Editing an antibody Fv against a Kribbella integrase family protein

The surface our antibody covers has two parts: a long stretch of loop at the target's N-terminus, and one face of a helix near its other end, where a leucine lies among charged and polar neighbors. The target is an AP2-like DNA-binding integrase family protein from an unclassified Kribbella, and our sequence may be just one domain of it. All the structures here are modeled, so every effect on binding is a prediction, with no measurement behind it.

Here is the target: MSRPHLPIGTWGNVRSRAERKDAEGKVVSWRASAYFRDHDGHTREVTASAKTKGAAEHRLLTKLRDRAKITQYS

And here is the starting antibody: VH: QVQLVQSGAEVKKPGSSVKVSCKASGGTFKTYGISWVRQAPGQGLEWMGGILAIIDIANYAQKFQGRVTITADESTSTAYMELSSLRSEDTAVYYCARSLEEFNMRLEFGIWGQGTMVTVSS VL: DIQMTQSPSTLSASVGDRVTITCRASQSIYDDLAWYQQKPGKAPKLLIYKASSLQSGVPSRFSGSGSGTEFTLTISSLQPDDFATYYCQQSMNNVLTFGGGTKVEIK

Modelled complex:
């Protein structure tokens, strides 16, 4: 069932998970993700990765903010 | 321990504006969402809007769009809510609240300010 | 906007009773639901987030369940400190709506 509740040009909740671990089990990459409702009406997942959870989330939020500024057409 | 301390009670005339402050102490400010929730006497809770200072994005409830402005000053760790064109129906306690987790646009509020009573009377 | 319908609006109970409060969303909100307790003259206190996760420092007699459109808050054995008003809150898509509240009173 689709989720038509996101307003166009906005995003849903940010989620994070450990993406990669080294041989000792230390997390070396985090992946943050959120759904974004694009101006064409489609909802798409946006992701970002970084060495720490906070950095991945911050990078994702920056992508989402910048995507929200872009009109459907160039 | 993180605390949110709000500005004091205000008495306002209809048609004026009010600006309530919410200062965060003892913890990180800019990476958490700060929201404003009001409660009229004897009534339920009503979300007005919020801000995530690190990306300078504010969201507003549709009911308040055009009348409320929410801002943040990172240097003082203070959020502000300004409500214009006040009416008697705006008489309420105004709370600020901080999101539970950093960088999360989720609006679960783990820490609340003490509330600011705003009375609008002619 | 997503409407949150909370029931009952008022509930009378005795110490030791099992208390159940229901919240229904007008659309699916998955598990994006929180529960708050509020006493007169005080700010709300977060009890439950993500429908069923207990906030730190909240007694284990409180529990939350549900997903989609129907959610419950349960107090397994009501204590004197639990007489208060309870609110549900949806937070889907960074837009927030509270339920109308449930006042739990001494019987």
């Amino acid at each position: 069932m689709s989720r038509p509740h996101l307003p166009i040009g906005t995003w849903g909740n940010v989620r994070s998970r450990a993406e990669r671990k080294d041989a000792e089990g230390k997390v070396v990459s985090w992946r943050a993700s959120a759904y974004f409702r694009d101006h064409d009406g489609h909802t798409r997942e946006v992701t970002a990765s970084a060495k720490t959870k906070g950095a991945a989330e911050h990078r994702l939020l920056t992508k989402l903010r910048d995507r929200a500024k872009i009109t459907q057409y160039s | 321990q993180v605390q949110l301390v709000q500005s004091g009670a205000e008495v306002k005339k209809p048609g004026s504006s009010v600006k309530v402050s919410c200062k965060a102490s003892g913890g990180t400010f800019k990476t958490y969402g700060i929201s404003w929730v009001r409660q009229a006497p004897g009534q339920g809770l009503e979300w007005m809007g919020g801000i995530l200072a690190i990306i300078d994005i504010a969201n507003y409830a549709q009911k308040f769009q055009g009348r409320v402005t929410i801002t943040a000053d990172e240097s003082t760790s203070t959020a502000y809510m300004e409500l214009s064109s006040l009416r008697s129906e705006d008489t309420a306690v105004y709370y600020c609240a901080r999101s539970l987790e950093e960088f999360n646009m989720r609006l679960e509020f783990g820490i609340w300010g003490q509330g600011t009573m705003v009375t609008v009377s002619s | 906007d997503i409407q949150m319908t909370q029931s009952p609006s008022t509930l009378s109970a005795s110490v030791g009773d099992r208390v159940t409060i229901t919240c229904r969303a007008s659309q699916s909100i998955y598990d994006d639901l929180a529960w708050y307790q509020q006493k007169p003259g005080k700010a709300p206190k977060l009890l439950i987030y993500k429908a069923s996760s207990l906030q730190s420092g909240v007694p284990s007699r409180f529990s939350g369940s549900g997903s989609g459109t129907e959610f419950t808050l349960t107090i397994s054995s009501l204590q004197p400190d639990d007489f208060a008003t309870y609110y549900c809150q949806q937070s889907m898509n960074n837009v927030l709506t509270f339920g109308g509240g449930t006042k739990v009173e001494i019987k």

We number residues straight along each chain, without an antibody numbering scheme. At the outset, heavy-chain CDR-H2 and Phe103 of CDR-H3 cover the target's helix, from Gly54 to Arg65. Light-chain CDR-L1 and CDR-L3 follow the target's loop, from Arg3 to Asn13, where the heavy chain also reaches. A script chooses the edits, and we compare each variant with the best so far, which we call the working design.

Variant 1. We begin with leucine in place of heavy-chain Ile54 and proline in place of light-chain Ser91. The isoleucine rests against the target's His58, while the serine only grazes the target's Asn13. This variant is predicted to bind more weakly, and we keep the starting design. The model cannot place it on the target with confidence, so we have no new contacts to read. Leucine branches at a different carbon and proline restricts the backbone, so either could disturb its loop.

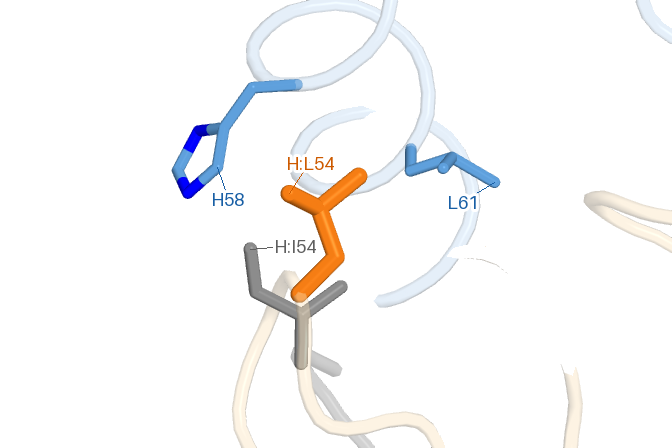
Leucine in place of heavy-chain Ile54, near the target's His58 and Leu61, with the old side chain gray, the new one orange and target residues blue. In every panel, a dashed line is a polar contact in that particular model; only those that persist from model to model count as bonds in the text.

Variant 2. Now leucine goes in place of both heavy-chain Met105 and light-chain Asn94. The methionine has no lasting contact with the target, and the asparagine hydrogen-bonds to the backbone of the target's Trp11. The pair is expected to hurt, so we set it aside. No dependable pose emerges. A leucine side chain cannot form a hydrogen bond, which makes light-chain position 94 a suspect, though the other edit may contribute.

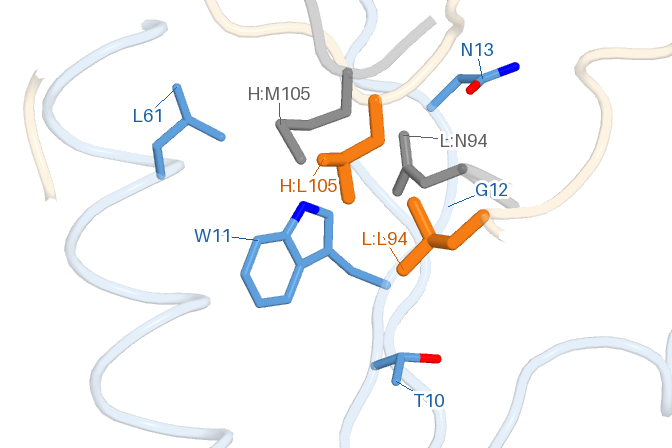
Leucines in place of light-chain Asn94 and heavy-chain Met105, overlaid on the earlier pose near the target's Thr10 to Asn13 and Leu61.

Variant 3. Take proline in place of heavy-chain Phe103, with glutamate in place of light-chain Tyr30. The phenylalanine spans Gly54, Glu57, His58 and Leu61 on the target's helix, and the tyrosine leans on the target's Arg3. By the model, this variant is less likely to bind, and neither edit stays. Its placement is uncertain. Proline probably lacks the reach to cover that stretch of helix, but we cannot separate its effect from the glutamate's.

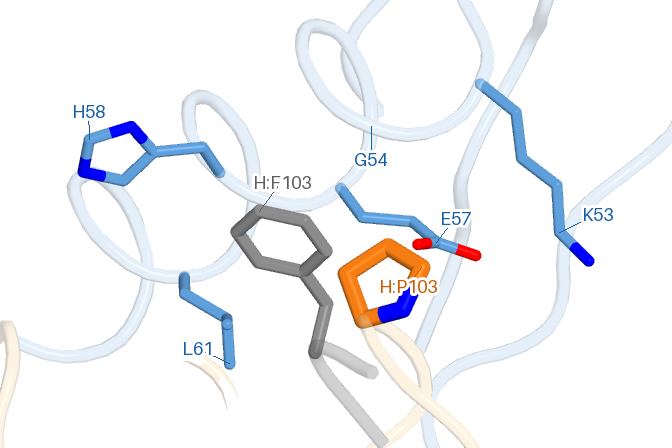
Proline in place of heavy-chain Phe103, overlaid on the earlier pose beside the target's Gly54, Glu57, His58 and Leu61.

Variant 4. Here we have histidine in place of heavy-chain Arg106 and isoleucine in place of light-chain Asn94. The arginine lies against the target's Asn13, and the asparagine makes that bond to the backbone of the target's Trp11. Together the edits are predicted to impair binding, and we drop them. Again the model settles on no trustworthy arrangement. Both variants with a hydrocarbon side chain at light-chain 94 have lost ground, which suggests a need for a polar group, although each carried a second edit.

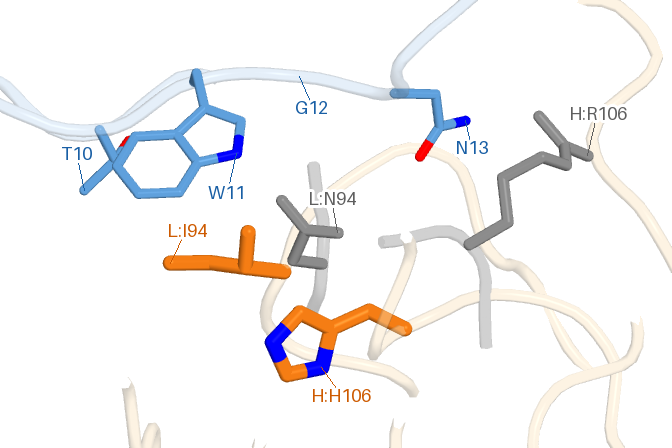
Histidine in place of heavy-chain Arg106 and isoleucine in place of light-chain Asn94, overlaid on the earlier pose near the target's Thr10 to Asn13.

Variant 5. Next comes tyrosine in place of heavy-chain Phe103, the ring on the helix, and alanine in place of light-chain Met92, which brushes the target's Arg3. Predicted binding is about the same, so the working design stands. Tyrosine covers the same helix residues, as we might expect of so similar a ring. The alanine and light-chain Ile2 meet the target's Pro4, and light-chain Tyr30 reaches the target's Ser2, but light-chain Asn93 loses its hydrogen bond to the backbone of the target's His5. These gains and losses may simply cancel.

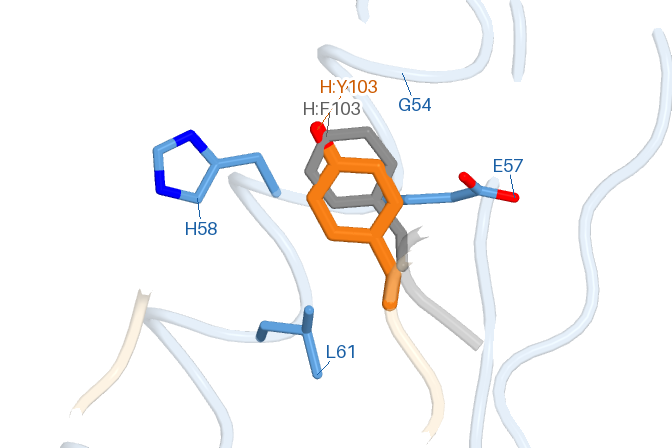
Tyrosine in place of heavy-chain Phe103, with the target's Gly54, Glu57, His58 and Leu61.

Variant 6. Consider arginine in place of heavy-chain Leu52, together with glutamate in place of light-chain Tyr30. The leucine sits against the target's Leu61, and the tyrosine against its Arg3. This combination is predicted to bind more weakly and is not kept. We get no reliable pose. Arginine would bring charge into a contact between leucines, a plausible cost. And although glutamate might seem a natural partner for the target's Arg3, neither variant containing it shows a predicted benefit.

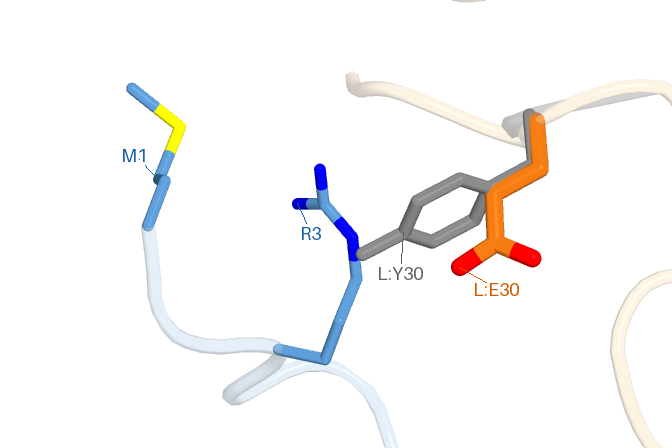
Glutamate in place of light-chain Tyr30, overlaid on the earlier pose near the target's Met1 and Arg3.

Variant 7. We put valine in place of heavy-chain Ile57, which touches the target's Arg65, and histidine in place of light-chain Tyr30, the neighbor of the target's Arg3. The variant is predicted to bind more tightly and becomes the working design. Valine keeps the contact with Arg65, while histidine makes only glancing contact with the target's Ser2 and Arg3. Both side chains are a little smaller and may be easier to accommodate, but the contacts do not explain the gain or say which edit brings it.

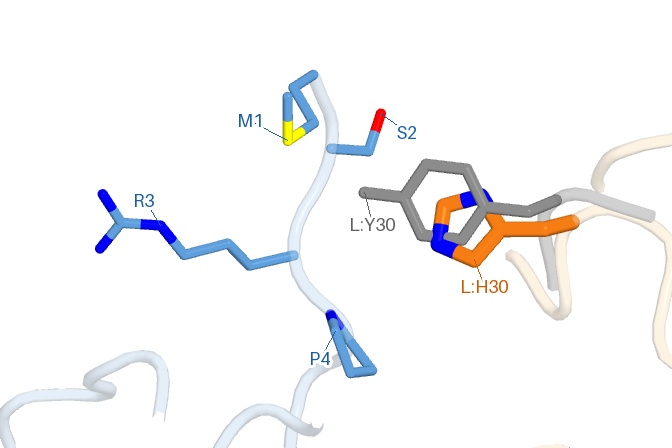
Histidine in place of light-chain Tyr30, beside the target's Met1, Ser2, Arg3 and Pro4.

Variant 8. This is a single edit, glycine in place of heavy-chain Arg106. In the working design, the arginine hydrogen-bonds to the target's Asn13 and to the backbone of its Trp11, and lies against its Gly12. The edit is predicted to improve binding, and we carry it forward. Glycine holds no steady contact with the target, so direct interactions cannot account for this. Perhaps removing a bulky, charged side chain lets CDR-H3 sit more comfortably against the target's loop. Notice that a residue can make hydrogen bonds and still be worth replacing.

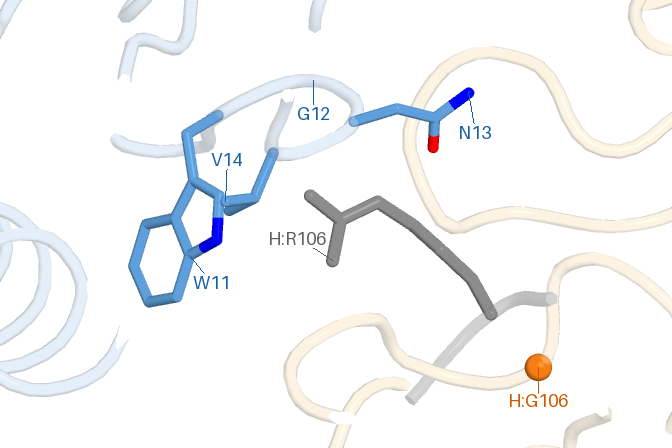
Glycine in place of heavy-chain Arg106, with the target's Trp11, Gly12, Asn13 and Val14.

Variant 9. Staying in CDR-H3, we try aspartate in place of heavy-chain Phe103 and serine in place of heavy-chain Asn104. The phenylalanine still covers the helix, while the asparagine lies along the target's Asn13 and Val14 and hydrogen-bonds to the Val14 backbone. By the model, the result is far less likely to bind, and we discard it. No convincing pose remains. Aspartate would put a short, negative side chain near the target's Glu57, and serine may be too short to reach the backbone, so both of the target's surfaces could be affected at once.

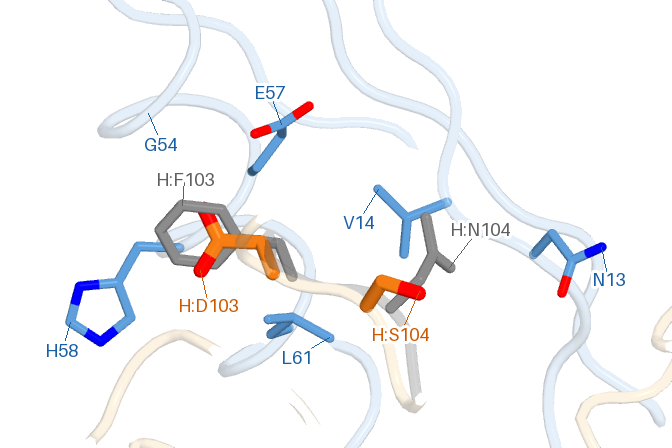
Aspartate and serine in place of heavy-chain Phe103 and Asn104, overlaid on the earlier pose near the target's Asn13, Val14, Gly54, Glu57, His58 and Leu61.

Variant 10. Over in CDR-H2, we have phenylalanine in place of heavy-chain Ile55 and leucine in place of heavy-chain Asp56. The isoleucine touches both Trp11 and Leu61 of the target, and its backbone hydrogen-bonds to the target's Arg65. The aspartate has no regular partner there. These edits are expected to hurt badly, so they go no further. Phenylalanine meets the target's Leu61, Thr62 and Arg65, but loses Trp11 and the hydrogen bond, and the leucine finds no steady contact. Heavy-chain Ile54 and Val57 also lose their hold on the target's His58 and Arg65, respectively. The ring may fit poorly and displace the loop, though losing the aspartate could matter too.

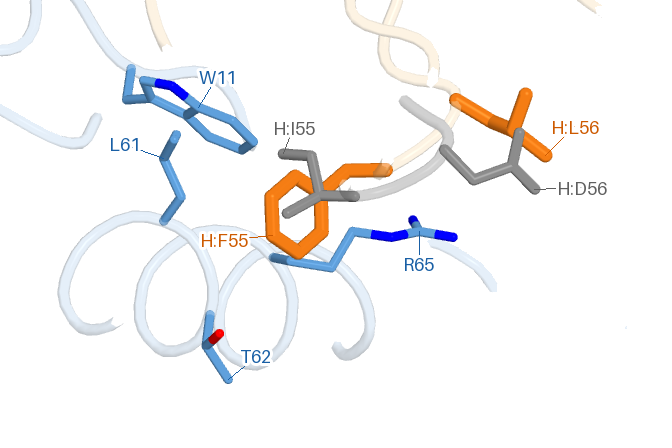
Phenylalanine and leucine in place of heavy-chain Ile55 and Asp56, with the target's Trp11, Leu61, Thr62 and Arg65.

Variant 11. What about arginine in place of heavy-chain Phe103, the ring lying across the target's Gly54, Glu57, His58 and Leu61? The model expects essentially no change in binding, and we keep phenylalanine. Arginine gives up His58 but retains the other contacts, adding a salt bridge with Glu57 and a hydrogen bond to the Gly54 backbone. Its long stem seems able to stand in for much of the ring, with the new polar interactions perhaps just repaying what is lost.

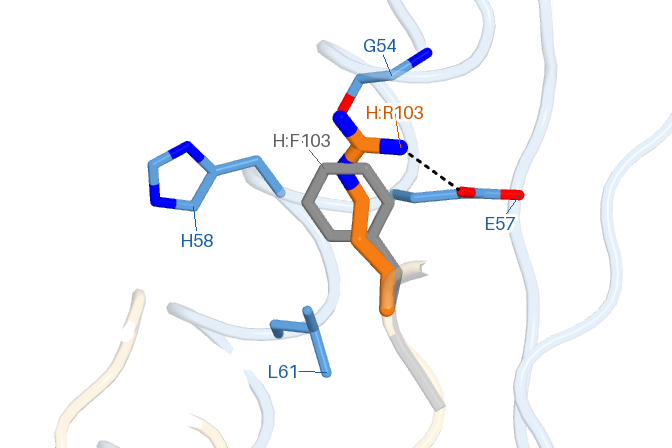
Arginine in place of heavy-chain Phe103, with the target's Gly54, Glu57, His58 and Leu61.

Variant 12. Now we try methionine in place of heavy-chain Leu107, which rests on the target's Asn13. The edit is expected neither to help nor to hurt, and leucine stays. Methionine only skims Asn13, suggesting that this contact matters little to the choice between these similarly sized, nonpolar side chains.

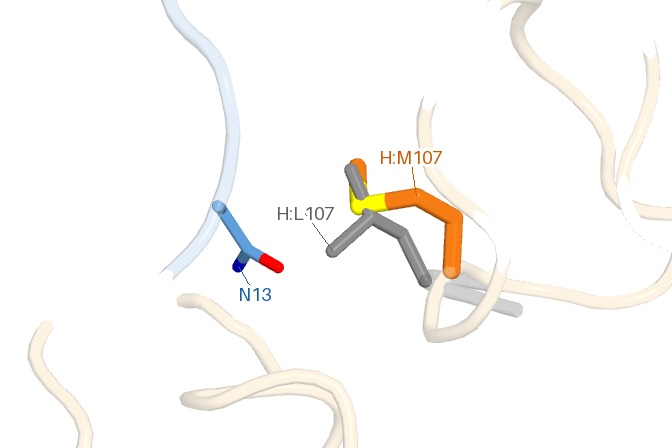
Methionine in place of heavy-chain Leu107, beside the target's Asn13.

Variant 13. Arginine again goes in place of heavy-chain Phe103 on the helix, this time with glutamine in place of light-chain Asn94, which now hydrogen-bonds to the backbone of the target's Trp11 and Gly12. The pair is predicted to improve binding, and both edits enter the working design. Arginine contacts the target's Gly54 and Leu61 and forms its salt bridge with Glu57. Glutamine keeps the bond to Trp11, drops the one to Gly12, and also lies against the tryptophan, while light-chain Asn93 slips away from the target's Leu6. Since arginine alone was neutral, the gain probably comes from glutamine or from the combination. Unlike leucine and isoleucine, glutamine offers nonpolar contact while keeping an amide for the backbone.

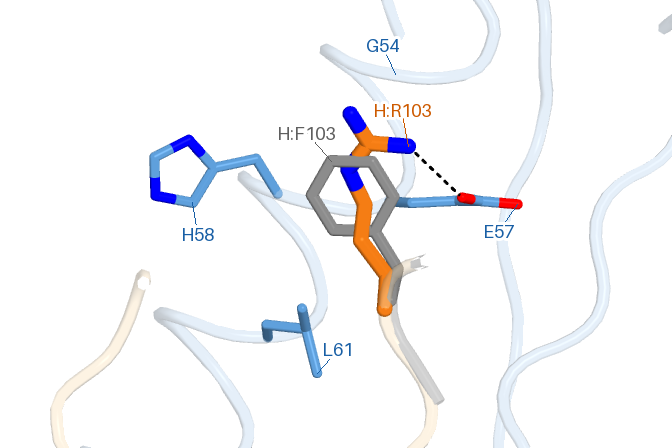
Arginine in place of heavy-chain Phe103, shown with Gly54, Glu57, His58 and Leu61 of the target's helix.

Variant 14. Take proline in place of heavy-chain Ala53 and valine in place of light-chain Asn93. The alanine has no consistent target contact, and the asparagine by now only brushes the target's His5, Leu6 and Pro7. This variant is more likely to bind, by the model, and we adopt both edits. Valine settles against the target's Pro7, a suitable nonpolar partner. The new proline makes no steady contact but might stiffen CDR-H2. Heavy-chain Val57 and light-chain Gln94 both lose their nonpolar contact with the target's Trp11, so there is a trade, and we cannot credit either edit alone.

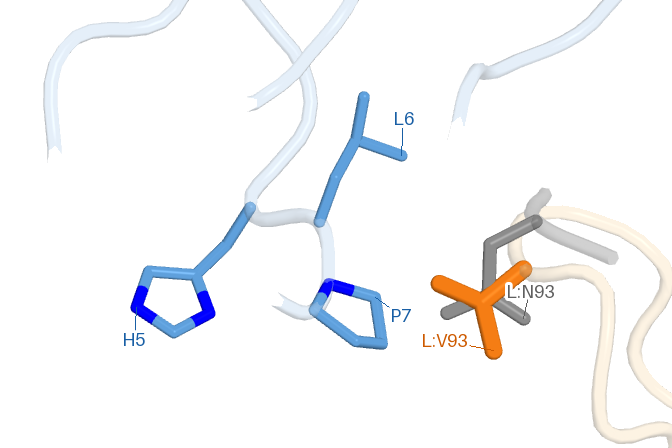
Valine in place of light-chain Asn93, with the target's His5, Leu6 and Pro7.

Variant 15. We put leucine in place of heavy-chain Ile55, which bridges the target's Trp11 and Leu61 and bonds through its backbone to the target's Arg65. This variant is predicted to bind far more weakly, so isoleucine remains. The model can no longer position the antibody confidently. The two side chains are equal in size and both hydrophobic, so shape is the likely issue. Isoleucine branches right next to the backbone, a feature that both leucine and phenylalanine lack.

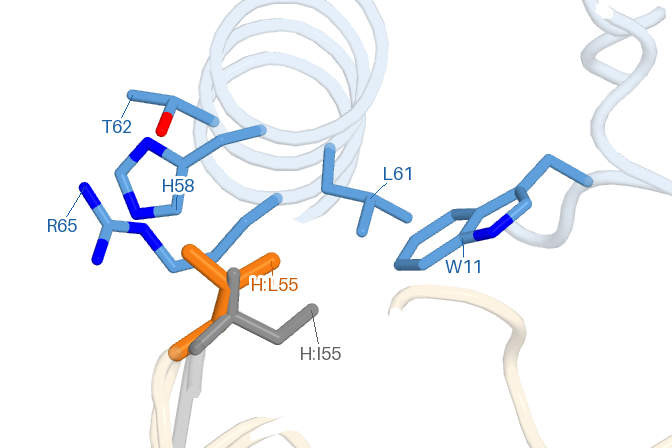
Leucine in place of heavy-chain Ile55, near the target's Trp11, His58, Leu61, Thr62 and Arg65.

The best design overall is therefore variant 14, which has a confidently modeled interface and is predicted to bind far more tightly than the start. It carries heavy-chain Pro53, Val57, Arg103 and Gly106, and light-chain His30, Val93 and Gln94.

Here is its sequence: VH: QVQLVQSGAEVKKPGSSVKVSCKASGGTFKTYGISWVRQAPGQGLEWMGGILPIIDVANYAQKFQGRVTITADESTSTAYMELSSLRSEDTAVYYCARSLEERNMGLEFGIWGQGTMVTVSS VL: DIQMTQSPSTLSASVGDRVTITCRASQSIHDDLAWYQQKPGKAPKLLIYKASSLQSGVPSRFSGSGSGTEFTLTISSLQPDDFATYYCQQSMVQVLTFGGGTKVEIK

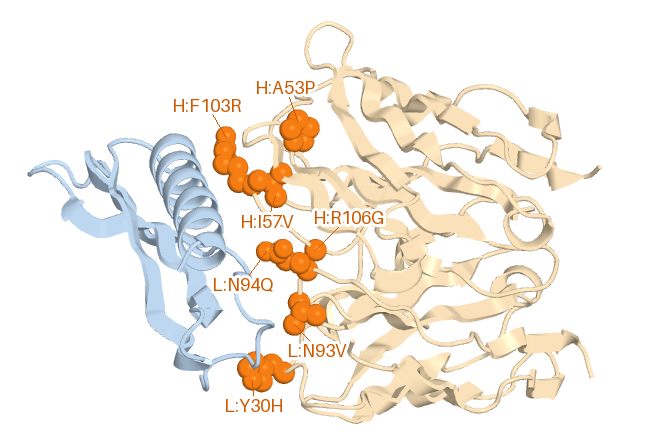
The whole final complex, with the target pale blue, the antibody pale orange and side chains that differ from the start as orange spheres.

So what does this target want from a binder? On its helix, the predictions favor a closely fitted hydrophobic CDR-H2: heavy-chain Leu52 against the target's Leu61, Ile54 against its His58, Val57 against its Arg65 and, most clearly, Ile55 between its Trp11 and Leu61. Heavy-chain 103 appears to need reach, from either an aromatic ring or an arginine that pairs with the target's Glu57.

Along the target's loop, the predictions favor amides that bond to exposed backbone, with heavy-chain Asn104 at the target's Val14 and light-chain Gln94 at its Trp11, and they prefer glycine to arginine at heavy-chain 106. Nonpolar side chains fill out the modeled interface: heavy-chain Met105 on the target's Trp11, and light-chain Met92 and Val93 on its Pro4 and Pro7. Light-chain His30 covers the N-terminus and hydrogen-bonds to the target's Ser2.

The firmest predicted warning is against reshaping heavy-chain Ile55, even to leucine. More tentatively, because these edits came in pairs, the predictions argue against arginine at heavy-chain 52, proline or aspartate at heavy-chain 103, serine at heavy-chain 104, glutamate at light-chain 30, and a purely hydrophobic side chain at light-chain 94.